Designing an antibody against a phage gp6-like connector protein

The target is the phage gp6-like head-tail connector protein from Intestinibacter bartlettii CAG:1329.

Target sequence (residues unprefixed): MITIEEVKVYLGIDYADEGIDKRLEHLIKVSSEYLKGSIGGDFDLSDYRAKELALIVISDLYDNHDLNAKVSGTVRMLVNDFSLQLRMEMRRKNGI

Starting antibody Fv (heavy chain H:, light chain L:, each numbered sequentially): VH: QVQLQESGGGLVNLGGSMTLSCVASGFTSGAIIMSWVRQTPEKTLELVAAILVNIGYIYYPDTLKGRVTISRDNAKKTLYLQMSSLNFEDTALYYCARGNLLRGGMDYWGQGTTVTVSS VL: DIELTQSPPSLPVSLGDQVSISCRSSQSLDEEDDLYFVHWYLQKPGQSPKLVIYKISNRYSGVPDRFSGSGSGTDFTLKISRVAAEDLGLYFCSQQDLLSETFGSGTKLEIK

In silico complex, binder last:
């Protein structure tokens, strides 16, 4: 769903590096798992707003933390505040 | 190089409405916040509205909720502020500003557009 | 809501002086890492505000190293080690919480 090329554009990385590529692949997985845990099991990254939120999570982890670090307080608050809106929208569309 | 240009200010009647525009240019990436900030004749700065443009998350101060609206036309790269029920305390120089959610702060500001409320 | 009180409201100086501007928050800003940000802006006469310091102590691009920021909890300080003519103007501190930003009362740095 999220490609390494999309992440590189978002982060402003314009070169190839095997170490950076491996790190970004890991962060894509970590951000997906974080958002699934926060929003719920039916969270869908094909929604453009969900994709943009994932890019924000990836950017936070890339800039300020190693691969096992927590997201910042700012990102946690944003995810909590906005993810409830996304979940309610998904439930209404699906008749739940 | 980011540039911001506001327009739409002027003289408005008490109780009236107005729409301000801000055209943004230059290349940008990341978690971009676009904001309207006003400066009173006493030089006090006050946030009026903000939007996290990537996901459309919006903030309004409680004191202004119900009479201001921020929106963005992505095709025109234009930010709007709609204001209604204008009173004398809305007389100010209105800036468009751009910042970043993760770095913080507003690092690009326009020149401002003046709104004057009169009876 | 957070209130930011700056002192002094006006600071007369001679060029070359070392000065400090204080910003005090009505509530402690130490609750959680990377949640509340404190910034400093300079507005020169006839100009728009410009970012000087972000996140307490980080100089924005192009800002000379004579500017430094510090603080924690409720008390924050901007220092200028050798005031130059281009440093004169109106200084604002601010506190950011997600998209919300609250500005301080302002400090005018001016020639004696």
């Amino acid at each position: 769903m999220i490609t390494i090329e999309e992440v590189k554009v978002y982060l402003g990385i314009d070169y190839a590096d095997e170490g950076i590529d491996k790190r970004l692949e890991h962060l894509i997985k970590v951000s997906s798992e974080y958002l699934k845990g926060s929003i719920g099991g039916d969270f869908d990254l094909s929604d453009y707003r969900a994709k943009e939120l994932a890019l924000i999570v990836i950017s936070d982890l890339y800039d300020n933390h190693d691969l096992n670090a927590k997201v910042s307080g700012t990102v946690r608050m944003l995810v909590n505040d906005f993810s409830l809106q996304l979940r309610m929208e998904m439930r209404r569309k699906n008749g739940i | 190089q980011v540039q911001l240009q506001e327009s739409g200010g002027g003289l408005v009647n008490l109780g009236g409405s107005m729409t301000l525009s801000c055209v943004a240019s230059g290349f940008t990436s990341g978690a971009i916040i676009m904001s309207w900030v006003r400066q009173t004749p006493e030089k006090t700065l006050e946030l009026v509205a903000a939007i996290l443009v990537n996901i459309g998350y919006i903030y309004y101060p409680d004191t202004l909720k119900g009479r201001v609206t921020i929106s963005r036309d992505n095709a025109k790269k234009t930010l709007y502020l709609q204001m209604s029920s204008l009173n004398f305390e809305d007389t100010a120089l209105y800036y468009c500003a751009r910042g970043n959610l993760l770095r913080g702060g507003m690092d690009y500001w326009g020149q401002g557009t003046t709104v004057t409320v009169s009876s | 809501d957070i209130e930011l009180t700056q002192s002094p409201p006006s600071l007369p100086v001679s060029l070359g002086d070392q000065v400090s501007i204080s910003c005090r928050s009505s509530q402690s800003l130490d609750e959680e890492d990377d949640l509340y940000f404190v910034h400093w802006y300079l507005q020169k006469p006839g100009q728009s505000p410009k970012l000087v310091i972000y996140k307490i102590s980080n100089r924005y691009s192009g800002v000379p190293d004579r500017f430094s920021g510090s603080g924690s909890g409720t008390d924050f300080t901007l220092k200028i080690s050798r005031v130059a003519a281009e440093d004169l103007g109106l200084y604002f501190c601010s506190q950011q919480d997600l998209l919300s930003e609250t500005f301080g009362s302002g400090t005018k740095l001016e020639i004696k």

All structures and outcomes here are computed predictions, not measurements.

Problem. L:Y36, in CDR-L1, has no steady contact with the target. Classify the predicted effect of L:Y36H on binding as increased, decreased, or unchanged.

Solution. Increased, and this candidate becomes the parent sequence. The histidine makes no steady contact either, but H:S29 gains a hydrogen bond to the backbone of target Y10. Any benefit seems indirect, and the contacts do not show how it arises.

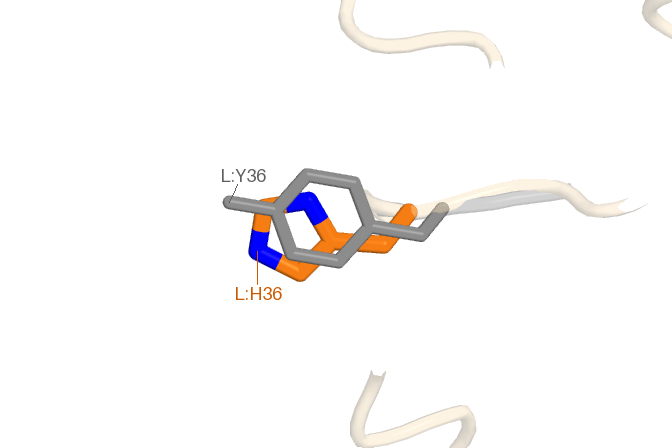
L:Y36H, with no target residue near enough to draw; close-ups show old side chains in gray, new ones in orange and target residues in blue. Each close-up shows one of several predicted models, with close polar atoms joined by dashes; the description keeps to bonds found in a majority of the models.

Problem. L:D34, in CDR-L1, hydrogen-bonds to target T74 through its backbone. Does L:D34G improve predicted binding?

Solution. No, it is roughly neutral, so the parent stays. Glycine keeps the backbone bonds, which probably explains why the side chain is dispensable. A new salt bridge between L:E32 and target R76 brings no clear gain.

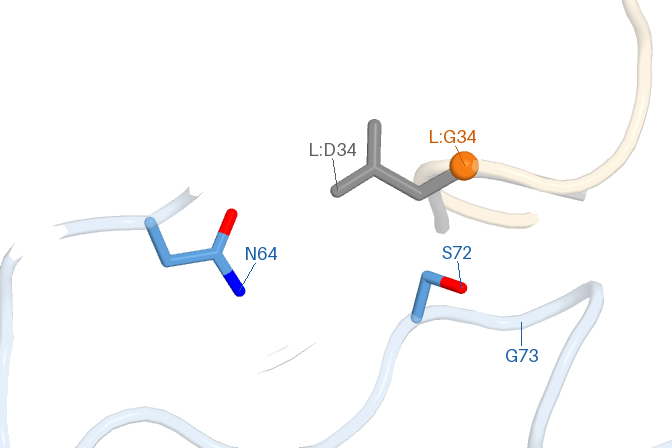
L:D34G with target N64, S72 and G73.

Problem. H:S29, in CDR-H1, hydrogen-bonds to the backbone of target Y10. Does the H:S29W variant represent an improvement in predicted binding?

Solution. No, a regression. Tryptophan finds no steady contact. Nearby H:A31 now packs against Y10 but loses its hydrogen bond there and its contact with I56, while H:I55 loses L78. The bulky ring probably unsettles a loop that suits a small polar residue.

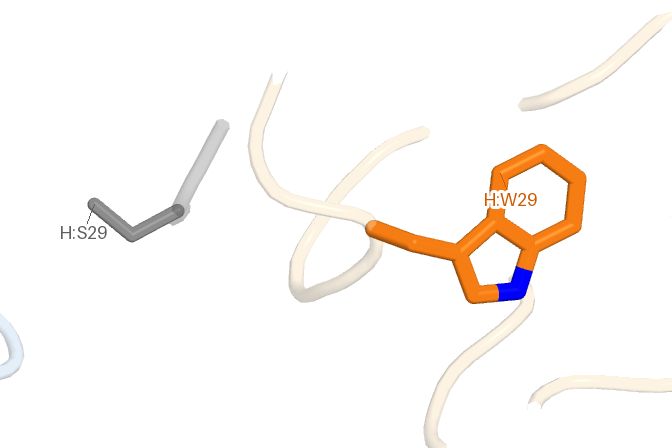
H:S29W, with the old binder laid onto the new pose and no target residue near enough to draw.

Problem. H:L101, in CDR-H3, rests against target T74. If the parent sequence acquires H:L101S, which way is binding expected to move?

Solution. Sharply downward. The complex can no longer be modelled with confidence, so new contacts cannot be read. Serine is small and polar, and probably removes nonpolar bulk that the interface depends on.

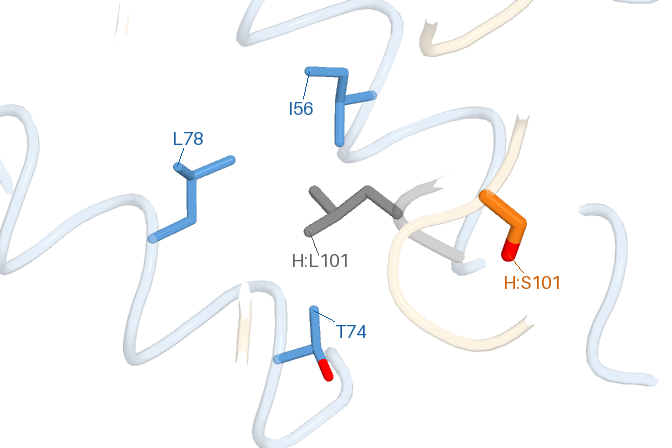
H:L101S laid onto the earlier design's pose, with target I56, T74 and L78.

Problem. L:L35, in CDR-L1, lies against target G73 and M77. Classify the predicted effect of L:L35Q on binding.

Solution. Decreased. Glutamine holds neither contact. Its polar amide is probably a poor partner for the hydrophobic methionine and the flat surface at the glycine.

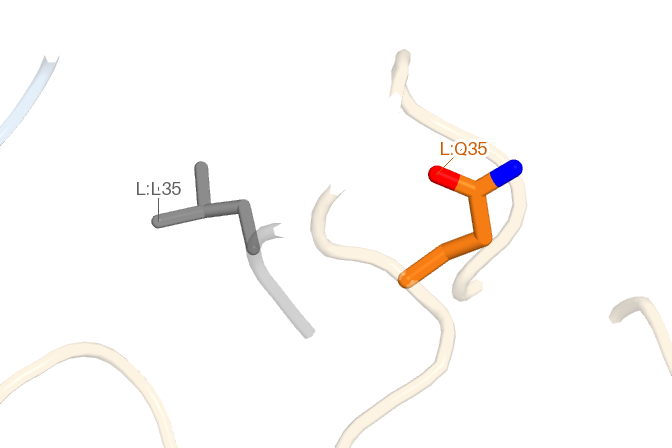
L:L35Q, with the old binder laid onto the new pose and no target residue near enough to draw.

Problem. The parent still has H:L101 against target T74. Does H:L101F improve predicted binding?

Solution. No, it is roughly neutral, and leucine stays. Phenylalanine keeps T74 and also reaches I56 and L78. The site appears to accept a larger hydrophobic group without rewarding the extra contact.

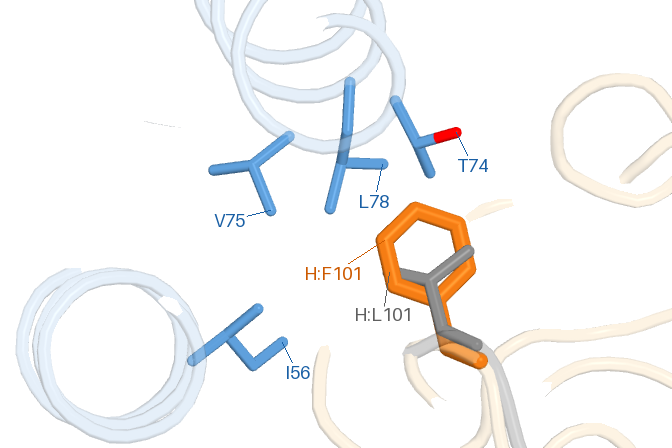
H:L101F with target I56, T74, V75 and L78.

Problem. Another candidate replaces the same leucine, beside target T74, with arginine. Does H:L101R represent an improvement in predicted binding?

Solution. No, a large regression, with no reliable model of the complex. Size alone is evidently not enough, since arginine probably pushes a charge into nonpolar surroundings. Together, the swaps here suggest a need for a sizeable hydrophobic side chain.

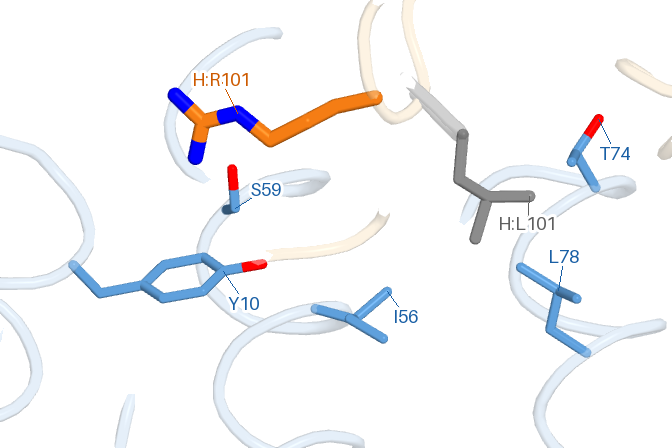
H:L101R with target Y10, I56, S59, T74 and L78.

Problem. H:L52, in CDR-H2, touches target L78. If the parent acquires H:L52I, which way is binding expected to move?

Solution. Probably nowhere, and the parent stays. Isoleucine, similar in size and character, still meets L78. The hydrogen bond from H:S29 to Y10 disappears without clear cost, which suggests that this bond is not decisive by itself.

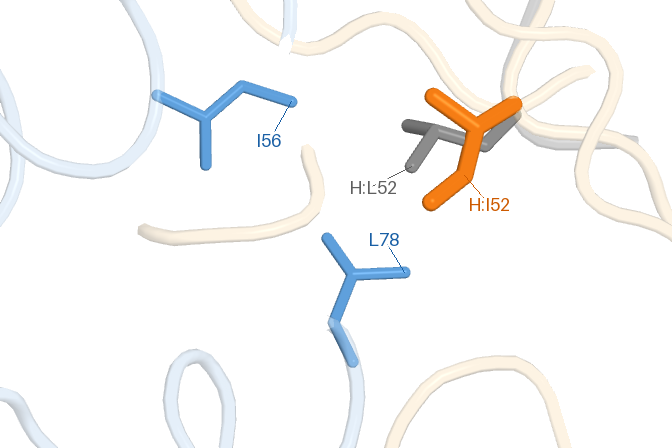
H:L52I with target I56 and L78.

Problem. H:I55, in CDR-H2, packs against target R49, E52, L78 and F82. Classify the predicted effect of H:I55V on binding.

Solution. Essentially unchanged, so isoleucine stays. The shorter valine gives up R49 and L78 but keeps E52 and F82. A branched hydrophobic group against those remaining residues seems sufficient.

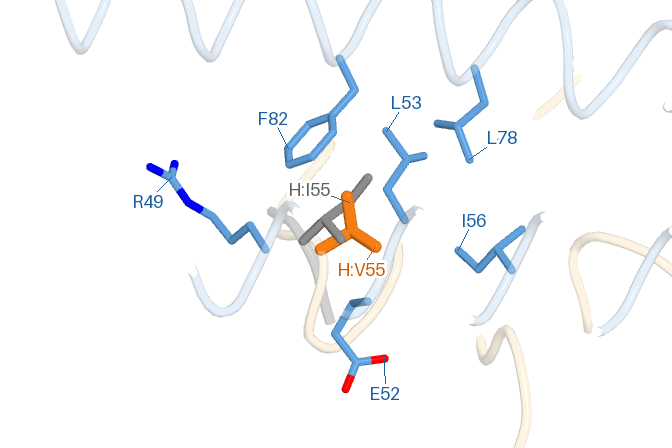
H:I55V with target R49, E52, L53, I56, L78 and F82.

Problem. H:Y57, in CDR-H2, lies against target L78 and D81 and hydrogen-bonds to D81. Does H:Y57G improve predicted binding?

Solution. No, it makes predicted binding worse. Glycine has no steady contact, and H:I55 trades R49 and L78 for L53. Tyrosine likely suits this mixed surface by offering a ring to the leucine and a hydroxyl to the aspartate. This swap removes both and may also loosen the loop.

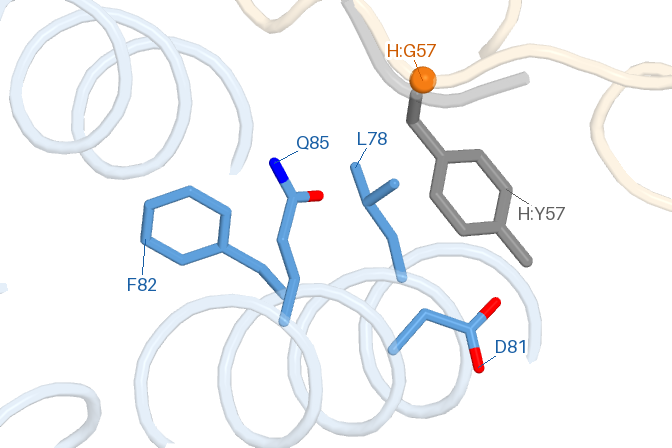
H:Y57G with target L78, D81, F82 and Q85.

Problem. L:L98, in CDR-L3, nestles against target T74, M77 and L78. Does the L:L98Q variant represent an improvement in predicted binding?

Solution. No, a regression. Glutamine retains only M77. As at L:L35, a polar amide seems unable to replace leucine on this largely hydrophobic helix face.

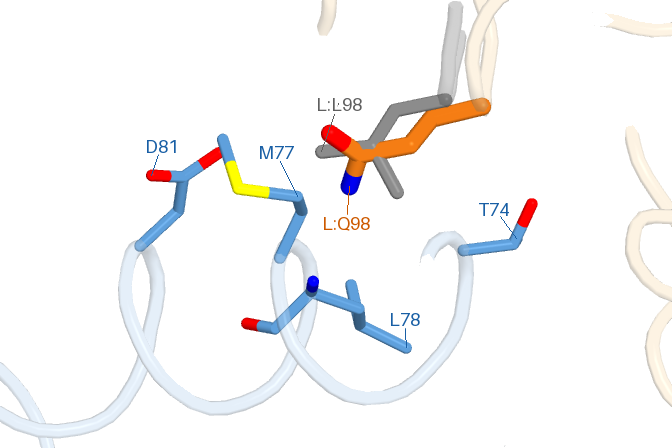
L:L98Q with target T74, M77, L78 and D81.

Problem. H:L52 remains in contact with target L78. If the parent acquires H:L52W, which way is binding expected to move?

Solution. Downward, most likely. Tryptophan touches E52, I56, L78 and F82 and hydrogen-bonds to E52, and H:L101 gains L78. However, H:A31 loses I56, and both H:I55 and H:Y57 lose L78. The large ring probably crowds out its neighbours, whereas leucine and isoleucine fit among them.

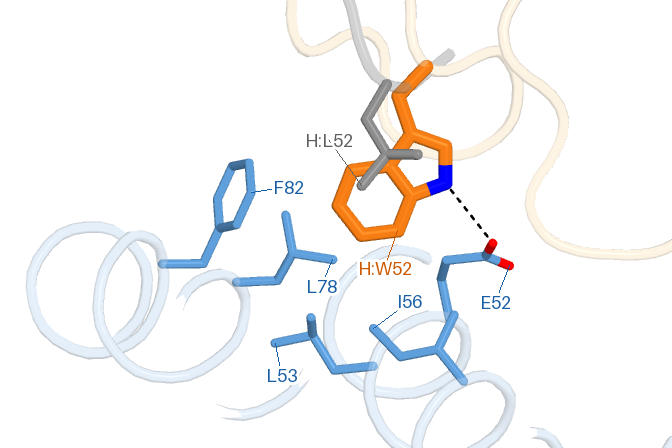
H:L52W with target E52, L53, I56, L78 and F82.

Problem. L:D97, in CDR-L3, makes no steady contact with the target. Classify the predicted effect of L:D97V on binding.

Solution. Increased, and the swap joins L:Y36H in the parent sequence. Valine packs against target M77, although H:I55 loses L78. Replacing a charge with a nonpolar group probably extends the hydrophobic cover that L:L35 and L:L98 give the methionine.

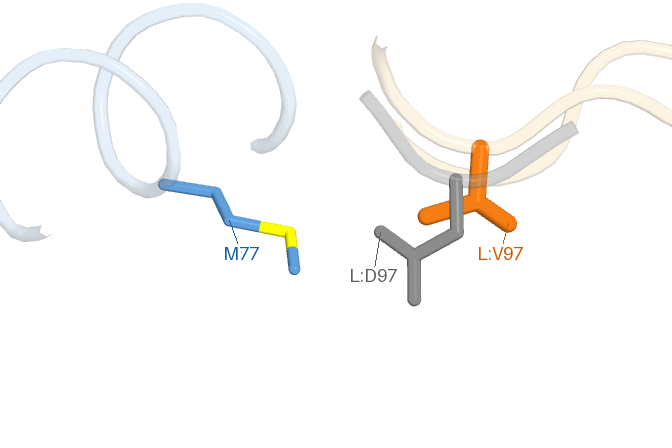
L:D97V with target M77.

Problem. L:Y60, in CDR-L2, has no lasting contact with the target. Does L:Y60A improve predicted binding?

Solution. No, it is roughly neutral and is not kept. Alanine makes no steady contact either, so this position probably contributes little to the interface.

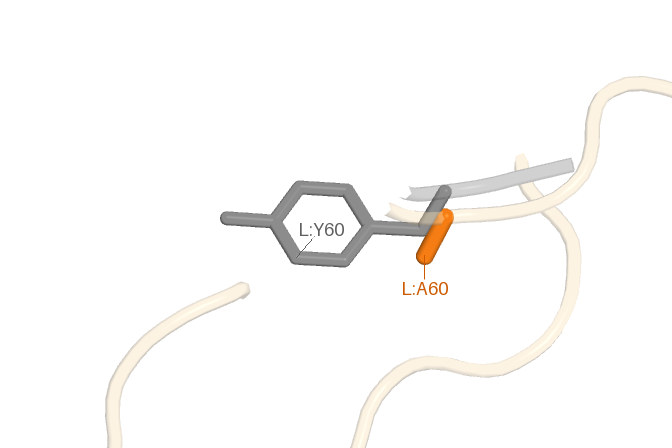
L:Y60A, with no target residue near enough to draw.

Problem. In the parent that now carries L:D97V, the backbone of L:D34 still bonds to target T74. Does L:D34G represent an improvement in predicted binding here?

Solution. No; it is neither better nor worse, and aspartate stays. The backbone bonds survive again, this time without the L:E32 salt bridge. That supports the idea that the main chain does the work.

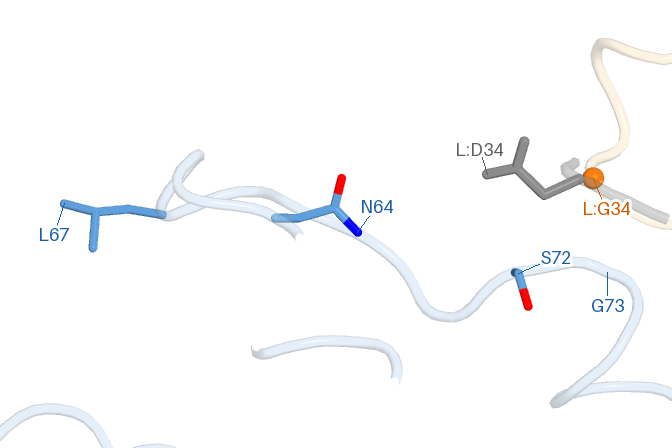
L:D34G with target N64, L67, S72 and G73.

Problem. L:L35 still sits against target G73 and M77. If the parent acquires L:L35I, which way is binding expected to move?

Solution. It probably stays flat, and leucine remains. Isoleucine preserves both contacts, which glutamine lost. Hydrophobic character seems to matter more here than exact branching.

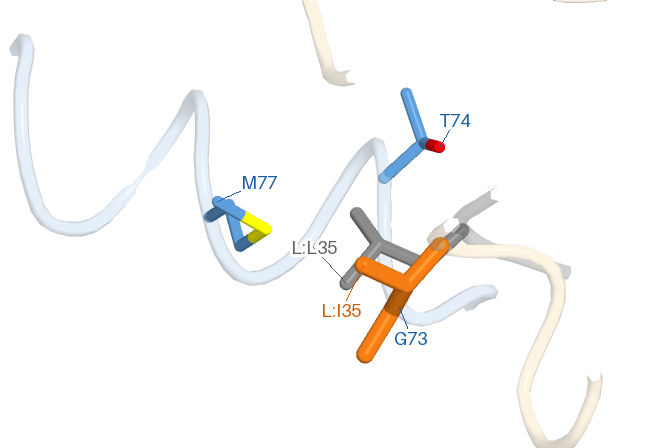
L:L35I with target G73, T74 and M77.

Problem. L:D33, in CDR-L1, shares a backbone hydrogen bond with target G73. Classify the predicted effect of L:D33Y on binding.

Solution. Essentially unchanged, so the parent stays. Tyrosine keeps that bond, hydrogen-bonds to N64 and packs against S72. Meanwhile L:D34 comes close to target D60, and repulsion between these negative charges may offset the new contacts.

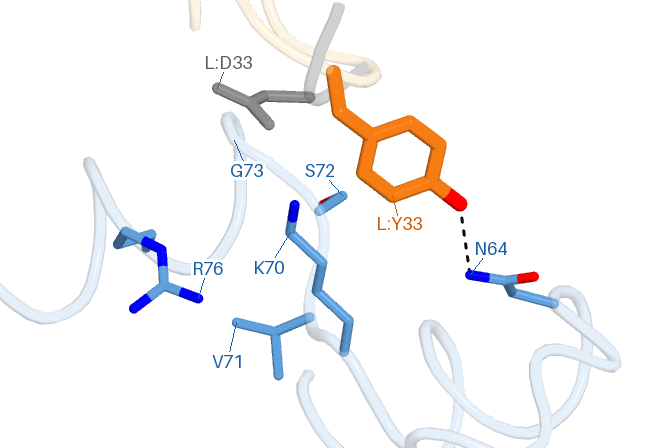
L:D33Y with target N64, K70, V71, S72, G73 and R76.

The best design overall carries L:Y36H and L:D97V. It is predicted to bind better than the starting antibody, and its interface is modelled with moderate confidence.

Final sequence: VH: QVQLQESGGGLVNLGGSMTLSCVASGFTSGAIIMSWVRQTPEKTLELVAAILVNIGYIYYPDTLKGRVTISRDNAKKTLYLQMSSLNFEDTALYYCARGNLLRGGMDYWGQGTTVTVSS VL: DIELTQSPPSLPVSLGDQVSISCRSSQSLDEEDDLHFVHWYLQKPGQSPKLVIYKISNRYSGVPDRFSGSGSGTDFTLKISRVAAEDLGLYFCSQQVLLSETFGSGTKLEIK

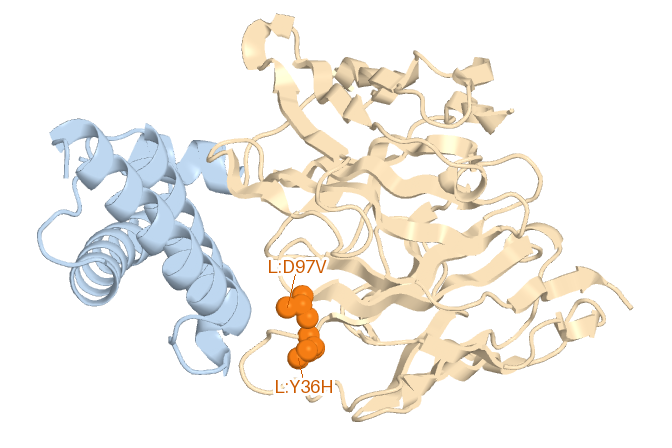
The final complex, with the target pale blue, the binder pale orange and the side chains that differ from the start as orange spheres.

The predictions favor hydrophobic cover for the target helix bearing T74, M77, L78 and F82. H:101 is the most sensitive position tested and wants leucine or phenylalanine. Around M77, the favored residues are leucine or isoleucine at L:35, valine at L:97 and leucine at L:98. In CDR-H2, they are leucine or isoleucine at H:52, isoleucine or valine at H:55, and tyrosine at H:57, which also bonds to D81.

Polar contacts complete the modelled interface. Serine suits H:29, beside the backbone of target V9 and Y10. L:33 and L:34 hold G73 and T74 through their backbones and tolerate the side-chain changes tried. Histidine is favored at L:36, for reasons that remain unclear. H:G30 and H:A31 at Y10, H:N54 at E52, and H:L102 at S59 and D60 also make contact, but their preferences are untested.

The predictions argue against serine or arginine at H:101, glutamine at L:35 or L:98, glycine at H:57, and tryptophan at H:29 or H:52. They favor a nonpolar side chain that fits among its neighbours over one that simply touches more of the target.